# Design review: a nanobody against a Gemmatimonadota Mop domain-containing protein

Target sequence, possibly a single domain of the protein: MTPENLFRVDLPAGDGVKTVRVGSIALVVMTDRTGPAVVAVPPTDIFVSREPLPSSARNVFKGRVTGMAIEHRGAGVHVRADMGGVELVAAVTAEAAQDLALNPGGAVVFSFKATAVQVF

Starting nanobody (VHH): QVQLVESGGGLVQPGGSLRLSCAASGFTFGNYRMGWYRQAPGKQRELVARFASPTNIKYADSVKGRFTISGDNAKNTVYLQMNSLKPEDTAVYYCNAKSVITSPGRPRPDYWGQGTQVTVSS

Computed backbone of the complex, before any changes:
């Protein structure tokens, strides 16, 4: 299995909620760490929807589906989407993928909390 | 809170038509799969039609070609147009909304209306 949604970043000074650049997008991260780090967003912590959610998630990205692959262990689907030049991967069930009508080129929204971003 | 209210049921002769409406409040349709189900006396509730997106619409075989599901996002309302009605279509018809928002390991919540009676009889 290949790790997904890993990015090398330079975390700004300060404690708590921070914004960090990943290519053309900004991730909101909850951390007290400063300096060079790797951040990761587990695909299972990403909410996938057609329209932005009325929620507390600080990371909300609109993008287009670039690919889908069946996850051999979870009976789910990994959905890849381009979020302004940065690719993110979310994990969904097969039924949800059909209901969302996910196809390459289709519009999609990925959402996740600042606390879902892991820092290494 | 989400509420679904069905209307448009009634008594109709075989071959007639009815249009059911389901008005939704407390959410927007964009993140929901909408559907119609029916339950005849002594039988289990069965799918009639569901609308996940304009390209993902499903009908029960028994109603294909006769029933059409559609929606009006401005009115937050989904419809079931029922043509060429048969006595076998007699049932309580229920509107259903199921979230398409996904979070692995959690159920996708759904909501049901109270139902509207359709009776097809001479």
């Amino acid at each position: 299995m290949t790790p997904e949604n890993l990015f090398r970043v330079d975390l700004p000074a300060g404690d708590g909620v921070k914004t960090v650049r990943v290519g053309s997008i900004a991730l909101v991260v909850m951390t007290d760490r400063t300096g060079p780090a790797v951040v990761a967003v587990p695909p299972t912590d990403i909410f996938v929807s057609r329209e932005p959610l009325p929620s507390s998630a600080r990371n909300v990205f609109k993008g287009r589906v670039t690919g889908m692959a069946i996850e051999h262990r979870g009976a789910g689907v990994h959905v890849r989407a381009d979020m302004g030049g940065v690719e993110l991967v979310a994990a969904v069930t097969a039924e949800a993928a059909q209901d969302l009508a996910l196809n390459p080129g289709g519009a999609v929204v990925f959402s996740f909390k600042a606390t879902a971003v892991q820092v290494f | 809170q989400v509420q679904l209210v069905e209307s448009g049921g009634g008594l109709v002769q075989p071959g007639g038509s009815l249009r059911l409406s389901c008005a939704a409040s407390g959410f927007t349709f964009g993140n929901y799969r909408m559907g119609w189900y029916r339950q005849a006396p002594g039988k289990q509730r069965e799918l009639v039609a569901r609308f996940a997106s304009p390209t993902n619409i499903k009908y029960a075989d028994s109603v294909k070609g006769r029933f059409t599901i559609s929606g009006d996002n401005a009115k937050n309302t989904v419809y079931l147009q029922m043509n060429s009605l048969k006595p076998e279509d007699t049932a309580v018809y229920y509107c259903n909304a199921k979230s398409v928002i996904t979070s692995p390991g959690r159920p996708r919540p759904d909501y049901w209306g109270q139902g509207t009676q359709v009776t097809v009889s001479s």

The site combines a target strand carrying Phe47 and Val48 with a helix bearing the acidic Glu95 and Asp99. The starting binder's CDR3 lies along the strand, its Arg33 and Arg108 form salt bridges to the helix, and its CDR1 meets target Arg50 and Glu51. Numbering is sequential along each chain and follows no antibody scheme.

All structures and binding effects here are computed, so they are plausible estimates and not measurements. Each mutant is built on the best design so far, called the reference, and compared with it.

## 1. p.Asn56Asp

The CDR2 mutation p.Asn56Asp gives a predicted loss. Binder Asn56 hydrogen-bonds to the backbone of target Gln98, whereas the mutant cannot be placed reliably. Aspartate lacks the amide donor and brings negative charge toward an acidic helix, either of which could be responsible.

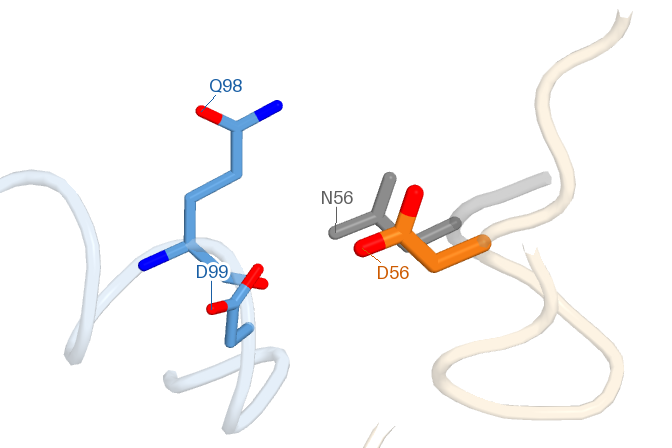
Binder p.Asn56Asp, with the old side chain in gray, the new one in orange, and target Gln98 and Asp99 in blue. Only one of the repeated predictions is pictured each time, with dashes for its possible hydrogen bonds; the discussion ignores those that don't recur across predictions.

## 2. p.Val100Leu and p.Arg108Tyr

Together in CDR3, p.Val100Leu and p.Arg108Tyr leave predicted binding about level, and the reference stays. Leucine touches target Asp99 and Leu100, as valine does. Tyrosine gives up the arginine's salt bridge to target Asp99 and its contact with Ala96, and only grazes Phe47. The mutations may offset each other, or both may matter little.

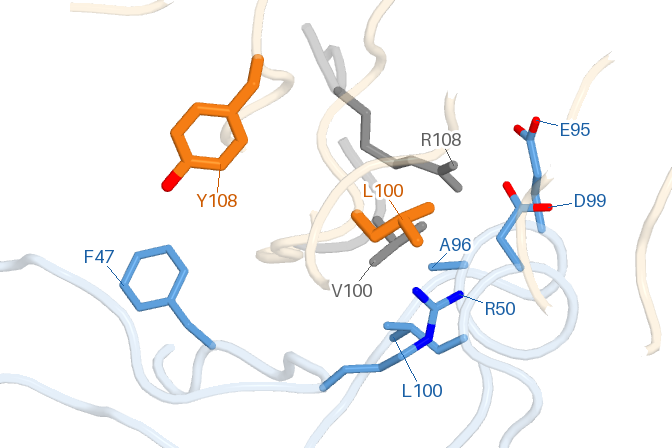
Binder p.Val100Leu and p.Arg108Tyr among target Phe47, Ala96, Asp99 and Leu100.

## 3. p.Thr28Ile, p.Gly30Leu and p.Arg33Thr

A predicted loss follows from p.Thr28Ile, p.Gly30Leu and p.Arg33Thr in CDR1. In the reference, Thr28 brushes target Glu51, the Gly30 backbone bonds to target Arg50, and Arg33 pairs with target Glu95 and Asp99. The mutant's position is uncertain. Removing the salt bridges is a plausible cause, though the mutations are not separated.

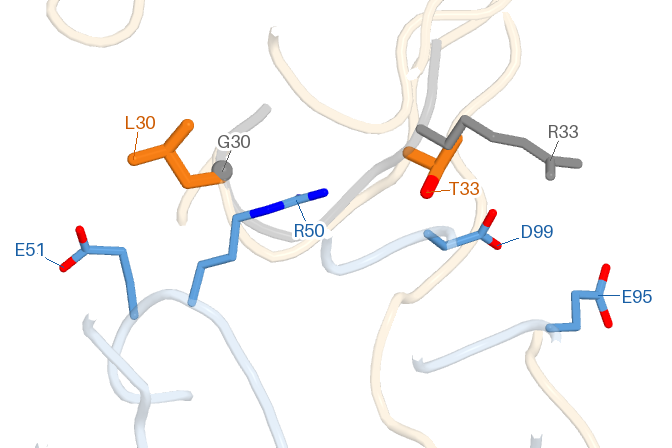
Binder p.Gly30Leu and p.Arg33Thr beside target Arg50, Glu51, Glu95 and Asp99.

## 4. p.Asn31Glu

With p.Asn31Glu in CDR1, the prediction is a loss. Binder Asn31 rests against target Glu51 and hydrogen-bonds to the backbone there and at Arg50. No dependable arrangement emerges for glutamate, which cannot donate such bonds and may be repelled by target Glu51.

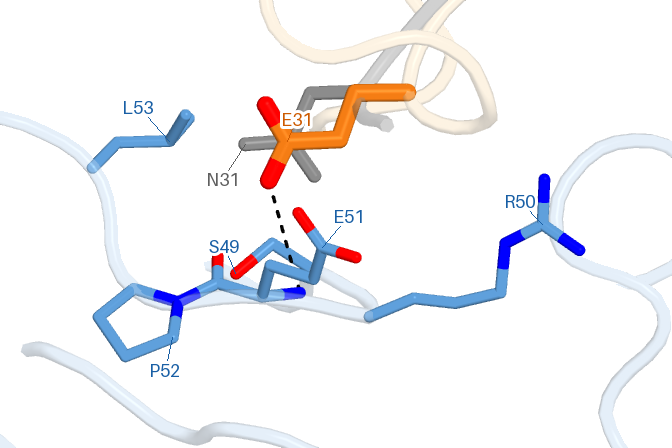
Binder p.Asn31Glu alongside the target segment from Ser49 to Leu53.

## 5. p.Phe29Asp and p.Gly30Phe

Pairing p.Phe29Asp with p.Gly30Phe produces a predicted loss. Both CDR1 positions meet target Arg50 in the reference, Phe29 marginally and Gly30 through its backbone. The mutant complex is unresolved. Charging a hydrophobic position and enlarging a flexible glycine could each distort the loop.

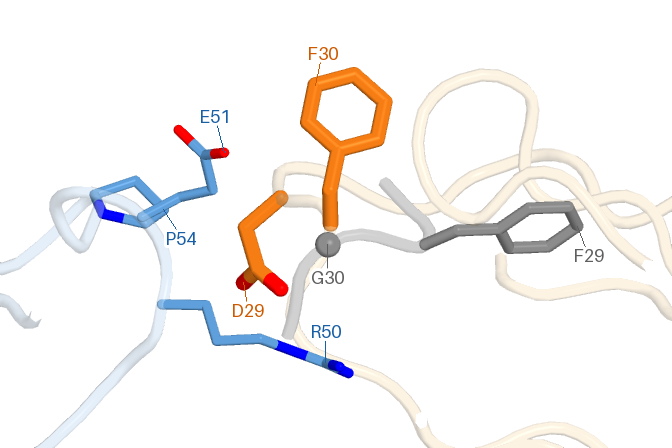
Binder p.Phe29Asp and p.Gly30Phe near target Arg50, Glu51 and Pro54.

## 6. p.Phe29Asp

On its own, p.Phe29Asp is also a predicted loss, again without a trustworthy placement. The faint contact between binder Phe29 and target Arg50 hardly explains this. Position 29 often points inward to support CDR1 in nanobodies, a role that would suit aspartate poorly.

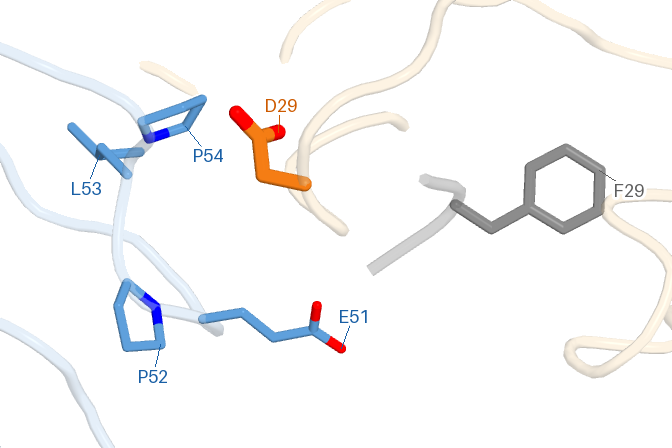
The p.Phe29Asp mutant laid onto the reference's pose, with target Glu51, Pro52, Leu53 and Pro54.

## 7. p.Pro104Leu

In CDR3, p.Pro104Leu brings a predicted gain, and this mutant replaces the starting design as the reference. Proline contacts only target Thr44. Leucine also reaches target Gly76, Ala91, Val92 and Thr93, and forms a main-chain hydrogen bond with Ala91. Nearby, binder Arg106 settles against target Phe47.

Leucine probably helps both by filling a recess and by supplying the backbone NH that proline lacks.

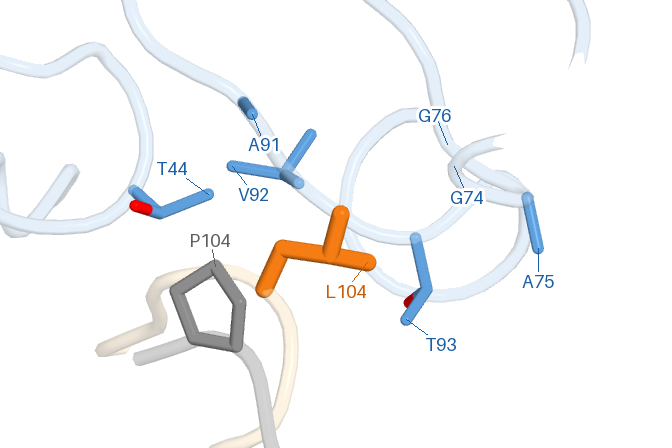
Binder p.Pro104Leu with target Thr44, Gly76, Ala91, Val92 and Thr93.

## 8. p.Arg33Tyr

The CDR1 mutation p.Arg33Tyr causes a large predicted loss. Binder Arg33 forms salt bridges with target Glu95 and Asp99, which neutral tyrosine cannot reproduce, and the mutant finds no convincing fit. This single mutation suggests that the acidic helix needs a positive partner here.

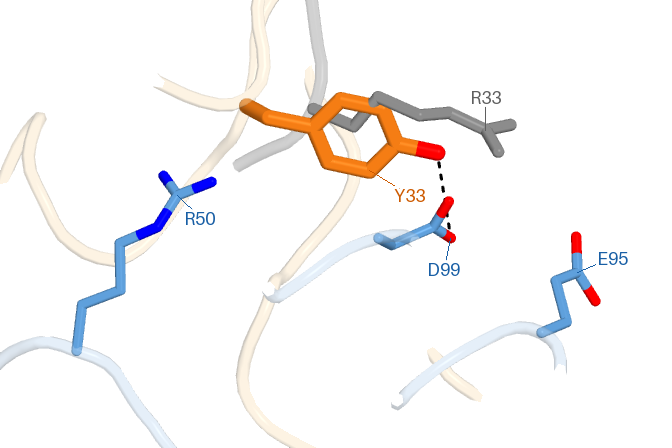
Binder p.Arg33Tyr near target Arg50, Glu95 and Asp99.

## 9. p.Leu104Trp and p.Arg108Met

Combining p.Leu104Trp and p.Arg108Met leads to a large predicted loss and an uncertain complex. Tryptophan may be too bulky for the space that leucine occupies between target Thr44 and Ala91. Methionine cannot keep the arginine's salt bridges to target Glu95 and Asp99. Either change could dominate.

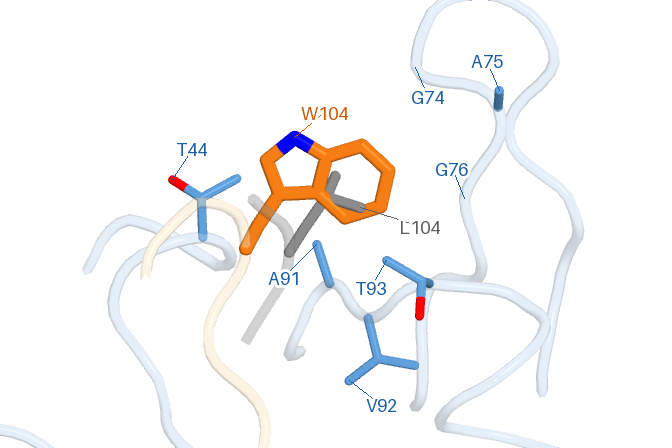
Binder p.Leu104Trp with target Thr44, Gly74 to Gly76, and Ala91 to Thr93.

## 10. p.Gly30Leu, p.Thr102Gln and p.Ser103Asp

The mutant carrying p.Gly30Leu, p.Thr102Gln and p.Ser103Asp shows a large predicted loss. In the reference, Gly30 bonds to target Arg50 and Ser103 lies against target Phe47. Binder Thr102 pairs its backbone with target Val48 while touching Val92 and Ala96.

The new contacts cannot be read reliably. A longer polar side chain and a charge may suit this nonpolar patch badly, but the CDR1 mutation could contribute too.

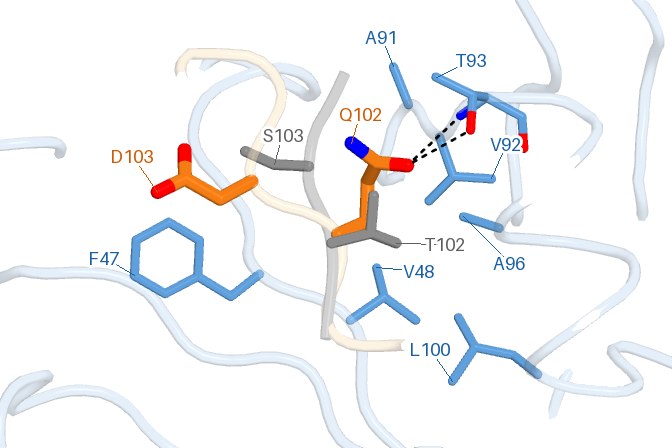
Binder p.Thr102Gln and p.Ser103Asp beside target Phe47, Val48, Val92 and Ala96.

## 11. p.Val100Leu and p.Ser103Ala

Introducing p.Val100Leu with p.Ser103Ala yields a predicted gain, and both enter the reference. Leucine keeps the contacts with target Asp99 and Leu100 but drops Arg50, and alanine stays on target Phe47. Binder Arg108 loses its salt bridge to target Glu95.

These contacts do not explain the gain. Greater hydrophobicity against nonpolar target side chains may help, though neither mutation can be credited alone.

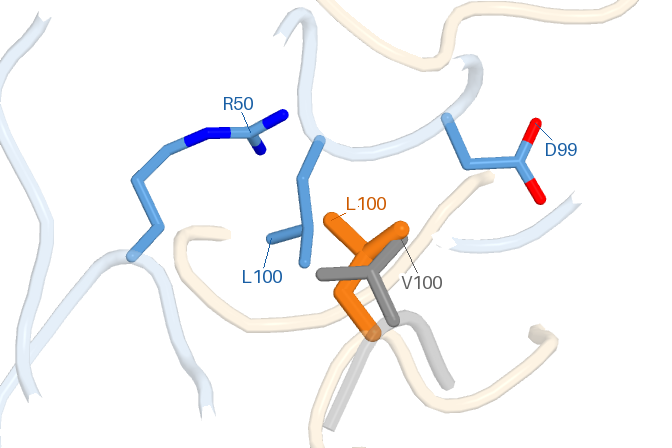
Binder p.Val100Leu next to target Arg50, Asp99 and Leu100.

## 12. p.Thr102Val, p.Gly105Ser and p.Asp110Gln

A predicted gain comes from p.Thr102Val, p.Gly105Ser and p.Asp110Gln, and all are carried forward. Valine retains threonine's contacts while presenting a wholly nonpolar surface to target Val92 and Ala96. Where glycine has no lasting contact, serine hydrogen-bonds to target Asp45 and the Thr44 backbone. Binder position 110 has no steady partner before or after.

Elsewhere, binder Leu104 adds a backbone bond to target Thr44, and binder Lys98 and Arg108 gain salt bridges to target Glu95. Binder Asn31 releases target Arg50 and Glu51. The serine's bonds are an attractive explanation, but better burial at 102 or less negative charge may share the credit.

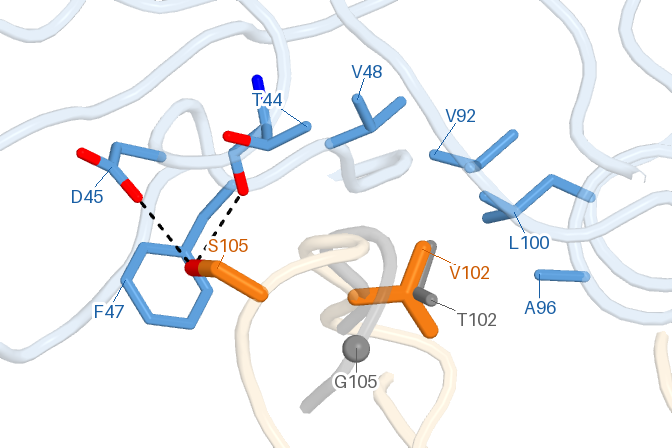
Binder p.Thr102Val and p.Gly105Ser with target Thr44, Asp45, Val48, Val92 and Ala96.

## 13. p.Leu104Val

For p.Leu104Val, a loss is predicted. Valine keeps the backbone bond to target Ala91 but loses the one to Thr44 and no longer reaches Thr93. Neighboring binder Ser105 loses its main-chain bond to target Thr44 and its bond to Asp45.

New contacts from binder Asn31 to target Glu51 and from binder Val102 to target Val48 apparently do not compensate. The shorter, β-branched side chain seems to unsettle this part of the loop.

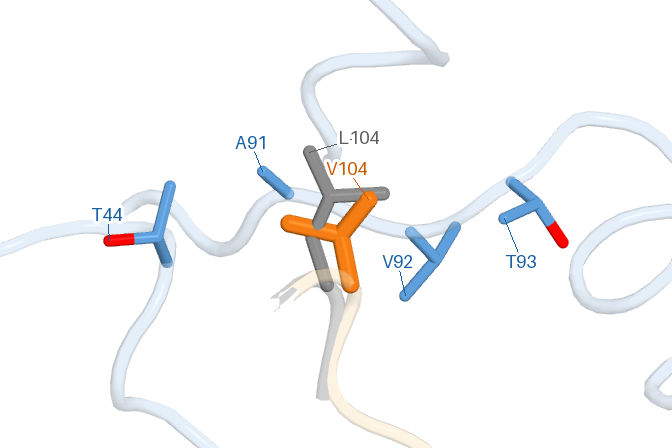
Binder p.Leu104Val among target Thr44, Ala91, Val92 and Thr93.

## 14. p.Thr28Ser, p.Leu100Arg and p.Leu104Val

Together, p.Thr28Ser, p.Leu100Arg and p.Leu104Val incur a large predicted loss, with no credible docking. Binder Thr28 only skims target Pro54, and valine at 104 is already unfavorable alone. The further drop may come from putting a charge where binder Leu100 meets the target's own Leu100, even with target Asp99 nearby.

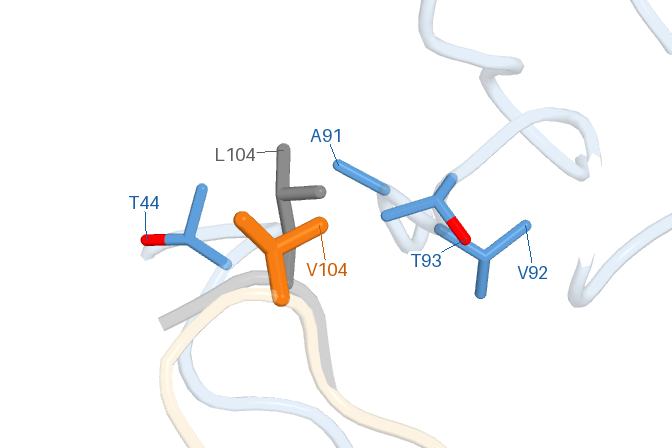
Binder p.Leu104Val shown with target Thr44 and Ala91 to Thr93.

## 15. p.Phe29Ile and p.Ile101Leu

The pair p.Phe29Ile and p.Ile101Leu delivers a predicted gain and joins the reference. Binder position 29 has no persistent target contact with either residue. Leucine at 101 keeps target Phe47 and Leu53 but leaves Ser49, while binder Asn31 now leans on target Leu53. The contacts offer no clear cause, although a subtle reseating of the loops is possible.

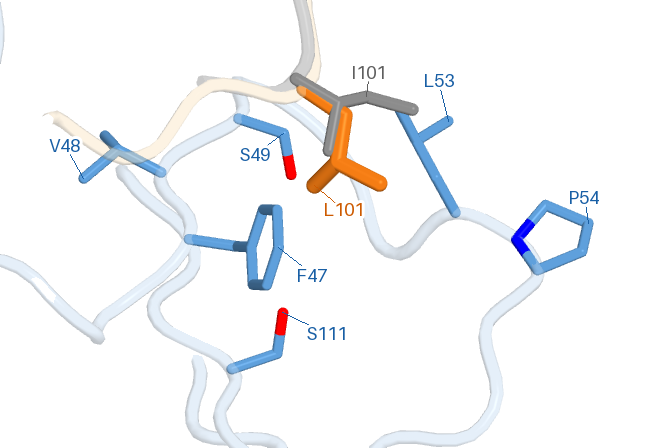
Binder p.Ile101Leu near target Phe47, Ser49 and Leu53.

## 16. p.Leu104Tyr and p.Arg106Val

With p.Leu104Tyr and p.Arg106Val, predicted binding is essentially unchanged, so neither is kept. Tyrosine extends to target Ala75 and Gly76 and bonds to the Gly74 backbone, but lacks leucine's backbone bond to Thr44. Valine touches target Phe47, as arginine does, and binder Val102 gains contact with target Val48. An aromatic ring apparently fits at 104, with no net benefit in this pairing.

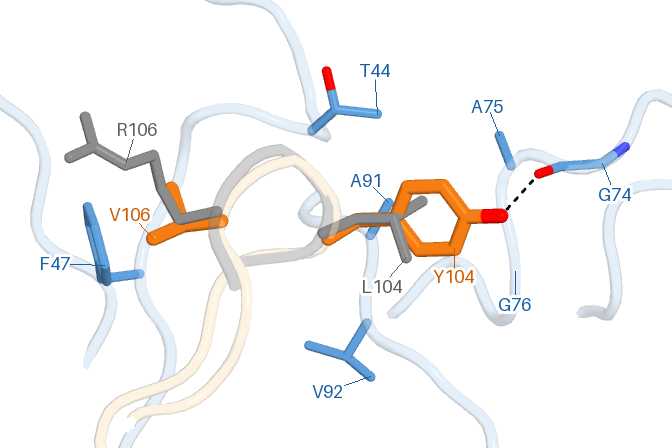
Binder p.Leu104Tyr and p.Arg106Val with target Thr44, Phe47, Gly74 to Gly76, and Ala91.

## 17. p.Leu100Met, p.Val102Ile and p.Ser105Val

Applying p.Leu100Met, p.Val102Ile and p.Ser105Val results in a large predicted loss. Methionine and isoleucine preserve the existing contacts and add target Asp99 and Leu100, respectively. Valine still touches target Thr44 but makes none of serine's hydrogen bonds. Binder Leu104 also loses its backbone bond to target Thr44, and binder Arg108 leaves target Ala96.

The broken polar network is the likeliest cause, although crowding at the other positions cannot be excluded.

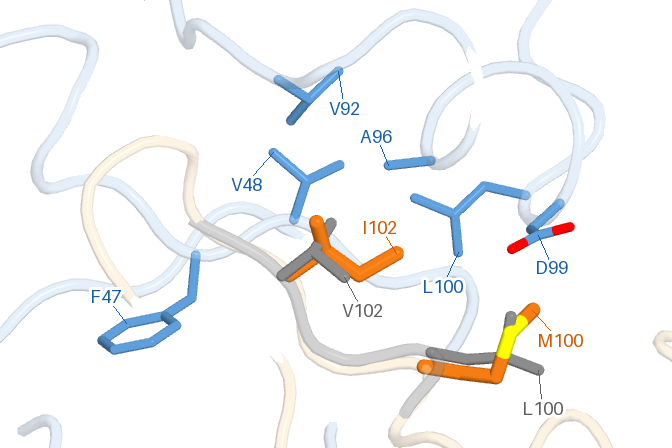
Binder p.Val102Ile and p.Leu100Met beside target Val48, Val92, Ala96, Asp99 and Leu100.

## The best design and what the target favors

Mutant 15 is the best overall, with a confidently modelled interface and a large predicted gain over the start. It carries p.Phe29Ile, p.Val100Leu, p.Ile101Leu, p.Thr102Val, p.Ser103Ala, p.Pro104Leu, p.Gly105Ser and p.Asp110Gln.

Final sequence: QVQLVESGGGLVQPGGSLRLSCAASGFTIGNYRMGWYRQAPGKQRELVARFASPTNIKYADSVKGRFTISGDNAKNTVYLQMNSLKPEDTAVYYCNAKSLLVALSRPRPQYWGQGTQVTVSS

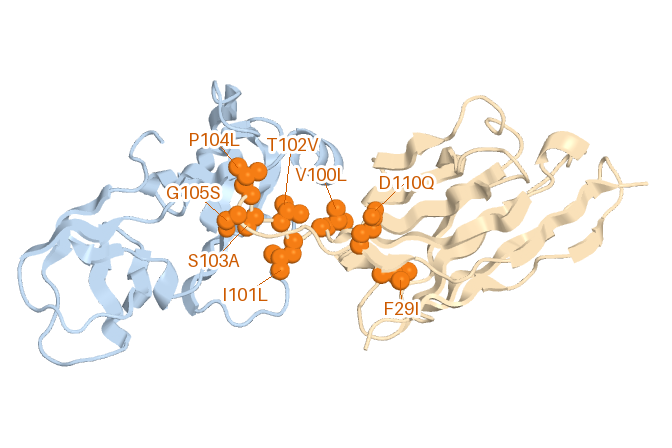
The whole final complex, with the target in pale blue, the binder in pale orange, and side chains that differ from the start as orange spheres.

The predictions favor a nonpolar CDR3 stretch, with leucines at binder positions 100 and 101, valine at 102 and alanine at 103. It covers target Phe47, Leu53, Val92, Ala96 and Leu100 and pairs with the Val48 backbone. Binder Leu104 has the most direct support, outperforming both proline and valine. Beside it, a small hydrogen-bonding residue, binder Ser105, appears to suit target Thr44 and Asp45.

At the target's acidic helix, the predictions favor positive charge, most clearly binder Arg33, accompanied by Lys98 and Arg108. They also prefer neutral asparagines at binder positions 31 and 56 and a hydrophobic residue at 29, and they argue against acids at any of these. On the weaker evidence of combined mutations, they also disfavor bulk at binder position 30, charge at 100 or 103, glutamine at 102, tryptophan at 104 and valine at 105.